The target was the DUF167 domain-containing protein from Pirellulaceae.

Target sequence: MIEVAVHAKPGASKNVVGGTHDGRLQVRVTAPADKGKANAAIRKVLGKALSIPPSSIELISGATSRQKRFAIDADAQTADRIQNELQRLMTSG

Starting binder sequence: SLKKELEKMMDEIAEAISEVLEKKDLKSLKKLKKKIEKFEKKVKKADKSGELSDKFIKQAKRFLKMKKKRYEQLVEDHKAQ

Predicted structure:
């Protein structure tokens, strides 16, 4: 299981995953700050960026905060790929 | 398709967990429990039908087990409020 700390920016002009804000992976979503909509959108864009199903991504903290943590369930081989992609995304900003 | 239907139910469970964390109320917990129960029944039916790969069914069963455990944690969290 992988945990990823996210800095969320809802209401953005486009969906973007990449860069770092205060040590957190930056995730911009077009969905409004309306609590349920932003969280669902983040799981979808993060899933697309990591090439994994959104259902394997679960919010674990920060439901009403821009500082969120997600758990990612993956087997060992997929976990290595995801860890590498997360590192790449965090440095791309 | 049956696979896509199960995948949608898994996504709905993940969203229902987020709602429990947001609202921290009994209504969202009951909704989550209901979705897990529906998913469990669908997985059992799909397993018996033989339409889906053994790998996918094993993954769905693991997801179900993890989310049942997560639900129990969320119930305990609610009791501590």
């Amino acid at each position: 299981m992988i945990e990823v700390a996210v800095h969320a920016k809802p209401g953005a002009s486009k969906n973007v995953v990449g860069g770092t804000h205060d040590g957190r992976l930056q995730v911009r979503v077009t969905a409004p700050a309306d609590k349920g909509k932003a969280n669902a959108a983040i799981r979808k864009v993060l899933g697309k960026a990591l090439s994994i199903p959104p259902s394997s991504i679960e919010l674990i903290s920060g439901a009403t905060s821009r500082q969120k943590r997600f758990a990612i369930d993956a087997d060992a081989q997929t976990a290595d790929r995801i860890q590498n992609e997360l590192q790449r995304l965090m440095t791309s900003g | 398709s049956l696979k896509k239907e199960l995948e949608k139910m898994m996504d709905e469970i993940a969203e229902a967990i987020s709602e429990v964390l947001e609202k921290k109320d009994l209504k969202s917990l009951k909704k989550l429990k209901k979705k897990i129960e529906k998913f469990e029944k669908k997985v059992k039916k799909a397993d018996k039908s033989g339409e889906l790969s053994d790998k996918f069914i094993k993954q769905a069963k693991r997801f179900l087990k993890m989310k049942k455990k997560r639900y129990e944690q969320l119930v305990e969290d609610h009791k501590a409020q």

Every structure and binding outcome described here came from computational prediction, and none was measured.

## Mutant 1: A14→D

A14, in the binder's first helix, only grazed the target's R43, S55 and I57. As far as predicted binding went, A14→D was severely detrimental.

No reliable bound structure emerged. An aspartate near an arginine can look attractive, but a carboxylate pays heavily for losing its water unless partners are precisely placed. This site probably enclosed the charge without satisfying it. The starting design remained the incumbent, the best design so far.

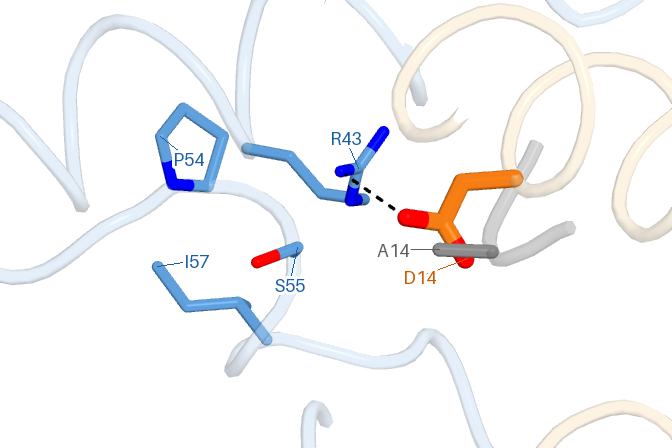
A14→D beside target R43, P54, S55 and I57, with the old side chain gray, the new one orange and target residues blue. These views use one predicted model apiece and draw its polar contacts as dashes; the description keeps to bonds found in a majority of the models.

## Mutant 2: L21→M

L21, further along the first helix, rested against L59 and I60 of a target strand. With L21→M, predicted affinity decreased.

Methionine reached the same residues, but elsewhere binder D11 lost its salt bridge to target R43, and binder E15 and S18 came off target A40 and L59, respectively. The longer, more flexible side chain may have seated the helix differently. Leucine stayed.

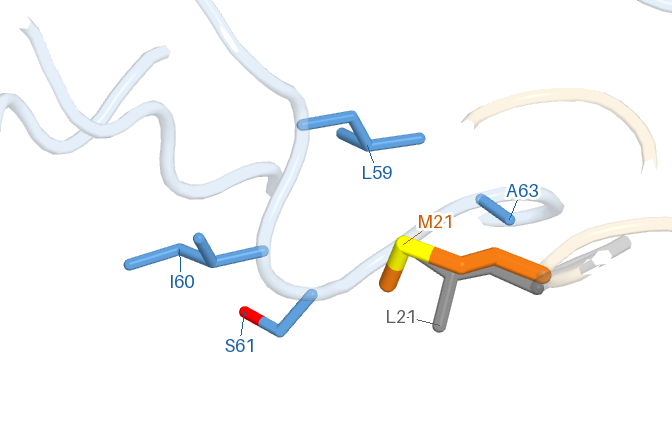
L21→M with target L59, I60, S61 and A63.

## Mutant 3: R62→N

R62, in the binder's third helix, formed a salt bridge with D73 in a target loop. Versus the incumbent, R62→N was predicted to bind worse.

Asparagine hardly reached D73, and binder S18 lost contact with target L59. A short, neutral amide probably could not replace arginine's reach and positive charge, so arginine was kept.

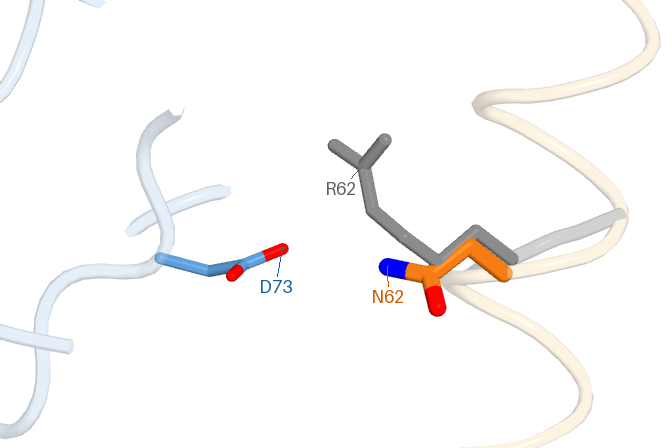
R62→N with target D73.

## Mutant 4: M66→G

Binder M66, a turn beyond R62, lay against the same target D73. The predicted affinity of M66→G seemed about the same as the incumbent's.

Glycine made no lasting target contact, and binder E22 now sat near the similarly charged target D34. Methionine's contact apparently contributed little, which is plausible for a nonpolar side chain against a carboxylate. With nothing gained, the change was not adopted.

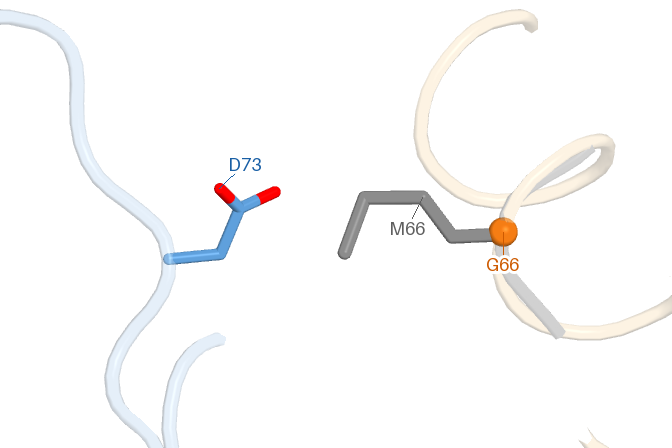
M66→G with target D73.

## Mutant 5: Q59→H

Q59, in the binder's third helix, had no consistent contact with the target. For predicted binding, Q59→H was beneficial.

Histidine had no consistent contact either, so the contacts did not explain the gain. This mutant became the incumbent.

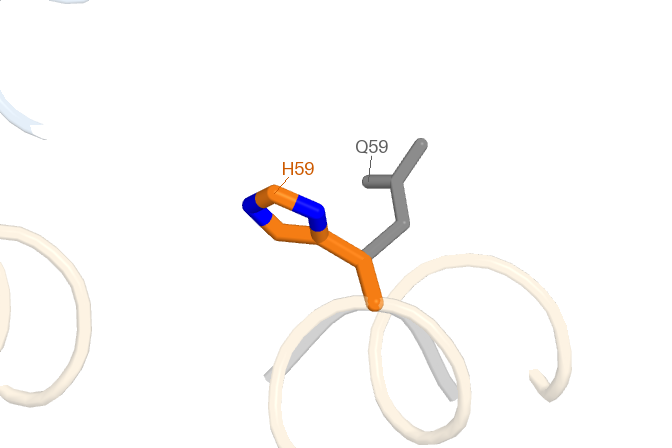
Q59→H, with no target residue near enough to be drawn.

## Mutant 6: L21→V/M66→E/R70→S

Binder L21 lay on target L59 and I60, and M66 on target D73. R70, in the third helix, ran along target E58 and formed a salt bridge with it. The modelled affinity of L21→V/M66→E/R70→S fell sharply.

The binder could not be placed with confidence. Valine shortened a hydrophobic contact, glutamate brought negative charge toward D73, and serine removed a partner of E58. Each was a plausible cause, but their effects could not be separated. All were discarded.

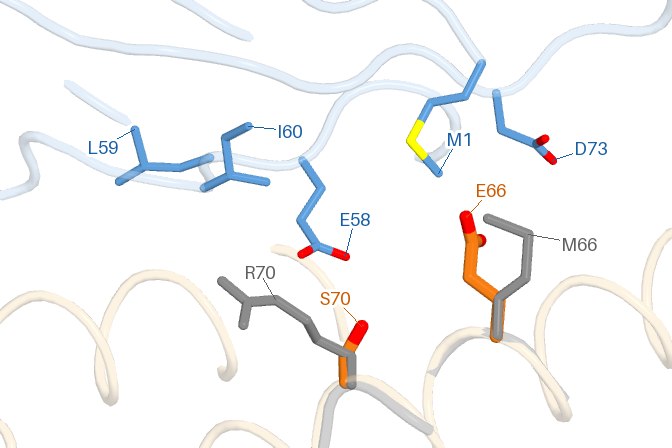
M66→E and R70→S, from the mutant laid onto the earlier design's pose, with target E58, L59, I60 and D73.

## Mutant 7: L21→F

Binder L21 still sat against target L59 and I60. Versus the incumbent, L21→F was predicted to bind far worse.

No dependable complex was obtained. Phenylalanine is hydrophobic too, but its rigid ring was probably too bulky here. Together with the methionine result, this suggested that shape mattered as well as hydrophobicity, and leucine stayed.

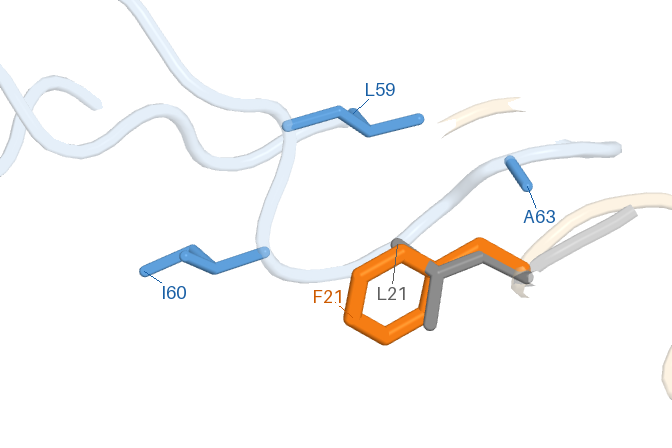
L21→F laid onto the earlier design's pose, with target L59, I60 and A63.

## Mutant 8: E22→Y

E22, in the binder's first helix, touched target K35 and hydrogen-bonded to the backbone of G36. Compared with the incumbent's, the predicted affinity of E22→Y was higher.

Tyrosine gave up the hydrogen bond but spread across K35, G36 and the target loop residues A63 and T64. The broader contact may have helped, as may removing a negative charge from the neighborhood of target D34. Y22 was carried forward alongside H59.

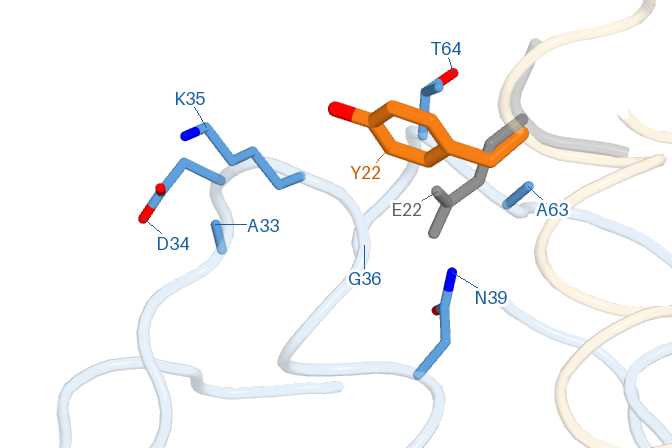
E22→Y with target D34, K35, G36, N39, A63 and T64.

## Mutant 9: S18→D

S18, in the binder's first helix, lay against target L59. As far as modelled binding went, S18→D was detrimental.

Aspartate kept that contact and formed a salt bridge with target R43. Binder M10 settled against target S55, A14 against R43, and binder H59 hydrogen-bonded to S55. However, binder D11 lost its own bridge to R43, and Y22 came away from target G36 and A63. The new bridge thus replaced an old one, and the accompanying shift may have spoiled the tyrosine's fit. The incumbent kept S18.

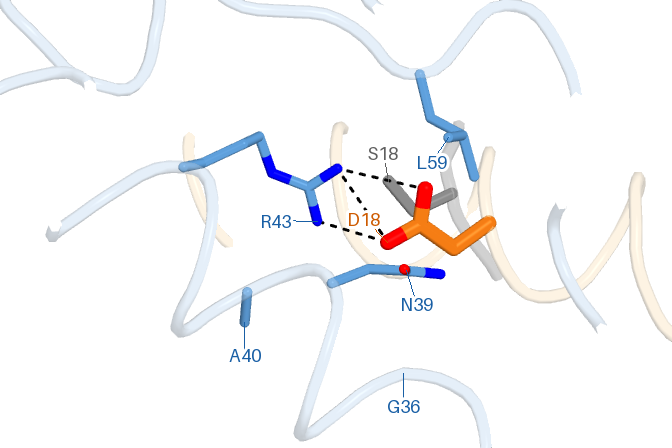
S18→D with target G36, N39, A40, R43 and L59.

## Mutant 10: D11→N/E15→D/I17→L

All these positions lay in the binder's first helix. D11 bridged to target R43, E15 by now only brushed A40 and R43, and I17 rested on target E58. Predicted affinity decreased with D11→N/E15→D/I17→L.

N11 hydrogen-bonded to R43, D15 took over the salt bridge, and L17 still lay on E58. The interactions looked much as before, so they offered no clear explanation, and no single change could be blamed. None was kept.

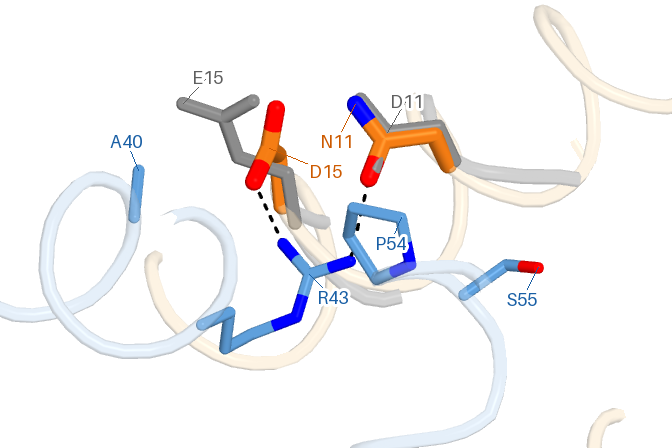
D11→N and E15→D with target A40, R43, P54 and S55.

## Mutant 11: E15→T/S18→D/Y22→A

Binder E15 brushed target A40 and R43, S18 touched target L59, and Y22 covered target K35, G36, A63 and T64. Versus the incumbent, E15→T/S18→D/Y22→A was predicted to bind better.

D18 bridged to R43 and lay against target N39 and L59, while T15 and A22 made only glancing contact. As in mutant 9, binder M10 and H59 engaged target S55, A14 met R43, and D11 lost its bridge. Binder I17 also left target E58.

The same aspartate had been unfavorable alone, so its context evidently mattered. Threonine may have relieved repulsion between neighboring acids, or alanine may have let the helix settle where tyrosine could not. These possibilities were not tested separately. All three changes entered the incumbent.

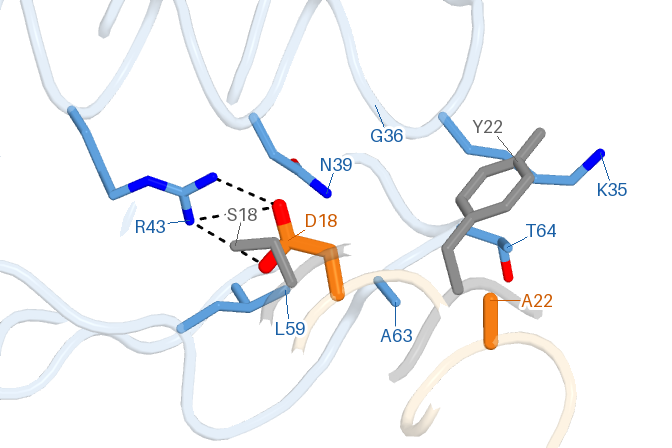
Y22→A and S18→D with target K35, G36, N39, R43, L59, A63 and T64.

## Mutant 12: D18→N/L21→I/K67→I

Binder D18 bridged to target R43 and touched N39 and L59, L21 lay on target L59, and K67 in the third helix formed a salt bridge with target E58. The predicted affinity of D18→N/L21→I/K67→I was far below the incumbent's.

The prediction found no convincing placement. The mutant removed charged partners of both R43 and E58 and reshaped the side chain at sensitive position 21. Any of these could have contributed, and the incumbent stood.

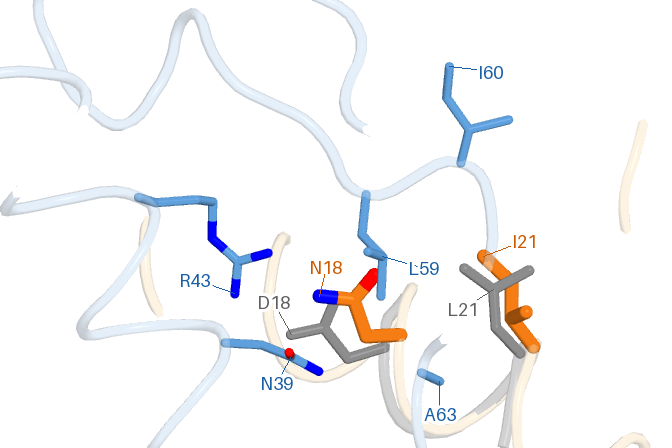
D18→N and L21→I, from the mutant laid onto the earlier design's pose, with target N39, R43, L59 and I60.

## Mutant 13: A14→L

In the incumbent, binder A14 rested against target R43. In terms of predicted binding, A14→L was beneficial.

Leucine reached target R43, S55 and E58, and binder I17 regained its contact with E58. Charged residues such as arginine and glutamate have nonpolar stems, and leucine probably filled space against them without the cost of burying a charge. That reading also fitted the result with aspartate in mutant 1. L14 was carried forward.

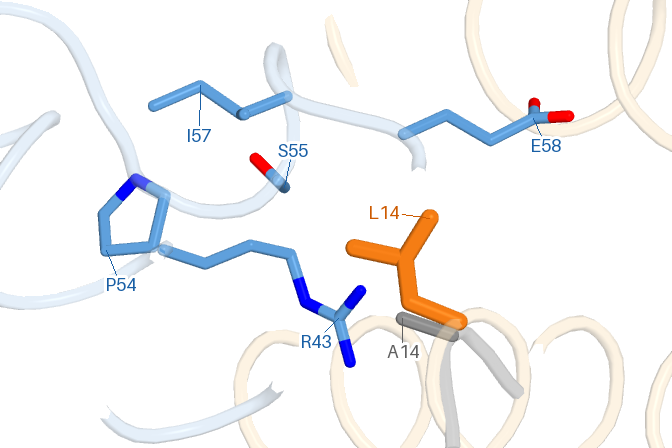
A14→L with target R43, P54, S55, I57 and E58.

## Mutant 14: I17→Y/R62→D/R70→Y

Binder I17 and R70 both lay on target E58, with R70 forming a salt bridge, while R62 touched and bridged to target D73. The computed affinity of I17→Y/R62→D/R70→Y dropped steeply.

No trustworthy bound arrangement was found. Aspartate would have faced D73 with a like charge, and the tyrosines may have crowded E58 while depriving it of a positive partner. Mutant 3 made position 62 a reasonable suspect, although its share here was unknown. The changes were dropped.

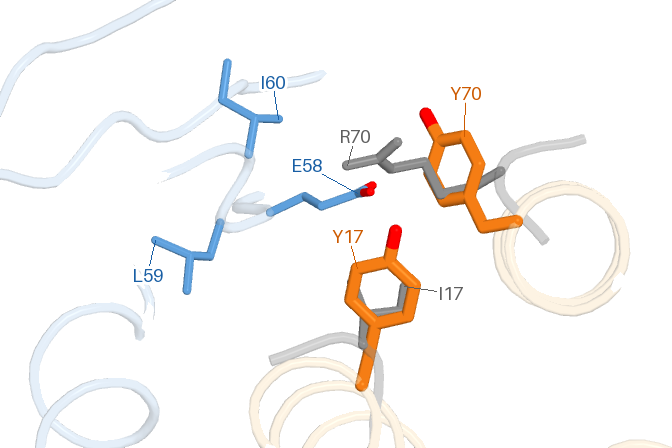
R70→Y and I17→Y with target E58, L59 and I60.

## Mutant 15: M66→P

Binder M66 still lay against target D73, from within the third helix. Versus the incumbent, M66→P was predicted to bind far worse.

Proline made no lasting target contact. Binder K67 gained packing against target E58 and R70 a hydrogen bond to the backbone of target L59, but L21 left target I60 and R62 no longer lay against D73. Since glycine had been tolerated earlier, losing methionine was an unlikely explanation. Proline lacks the backbone NH that a helix needs, and probably distorted this one. M66 was retained.

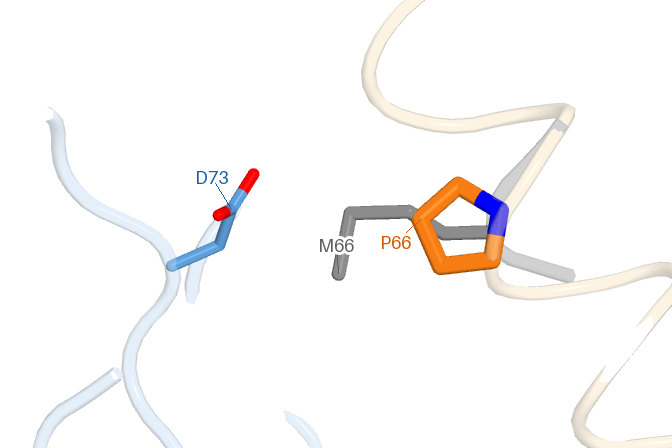
M66→P with target D73.

## Mutant 16: L14→A/A22→L/F63→Y

Binder L14 touched target R43, S55 and E58, A22 skimmed target A63 and T64, and F63 in the binder's third helix lay on target S55. Compared with the incumbent's, the predicted affinity of L14→A/A22→L/F63→Y was much lower.

A14 touched only R43, L22 reached target K35 and A63, and Y63 stayed on S55. Binder D18 lost target N39, L21 lost I60, and H59 lost its hydrogen bond to S55. Undoing the gain of mutant 13 probably accounted for part of the decline, and added bulk at 22 or 63 may have displaced the binder further. The mutant was set aside.

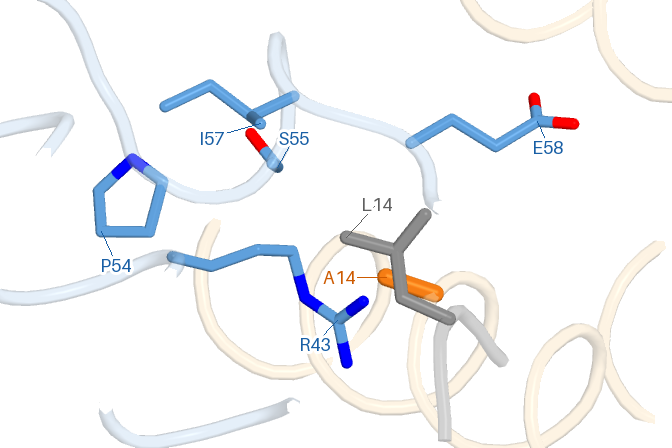
L14→A with target R43, P54, S55, I57 and E58.

## The resulting design and the target's preferences

Mutant 13 was the best design overall. It carried A14→L/E15→T/S18→D/E22→A/Q59→H relative to the start, had a confidently modelled interface, and was predicted to bind far better than the starting design.

Final binder sequence: SLKKELEKMMDEILTAIDEVLAKKDLKSLKKLKKKIEKFEKKVKKADKSGELSDKFIKHAKRFLKMKKKRYEQLVEDHKAQ

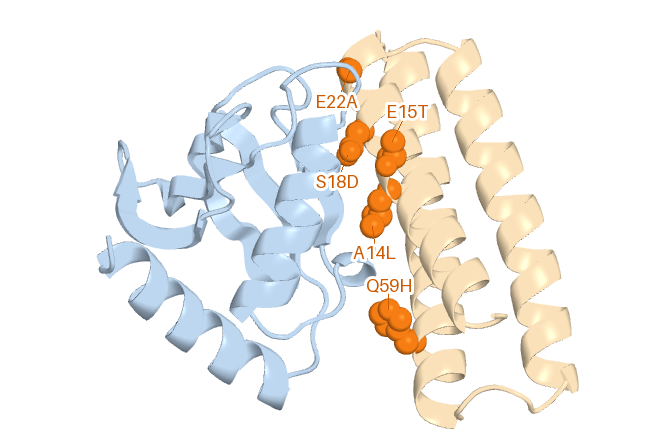
The final complex, with the target pale blue, the binder pale orange and side chains that differ from the start shown as orange spheres.

The predictions favored a snug nonpolar face on the binder's first helix. Leucine suited position 14, against target R43, S55 and E58, and position 21, against target L59 and I60, with I17 resting on E58 between them. Around target S55, binder M10 and F63 supplied packing and H59 a hydrogen bond, although histidine's benefit had appeared before that bond did.

They also favored complementary charges around this face. Binder R62 paired with target D73, and K67 and R70 with target E58, though the latter pair were only ever changed alongside other positions. An aspartate at 18 served target R43, but was favored only in the company of T15 and A22. Tyrosine at 22 had helped while 18 was still serine, so these positions were best chosen together.

The predictions argued against aspartate at 14, methionine or phenylalanine at 21, and a short neutral residue at 62. They also disfavored combinations that stripped E58 of a positive partner. Position 66 needed little from its side chain, but proline there was strongly disfavored, probably because the third helix had to stay intact to present its charges to the target.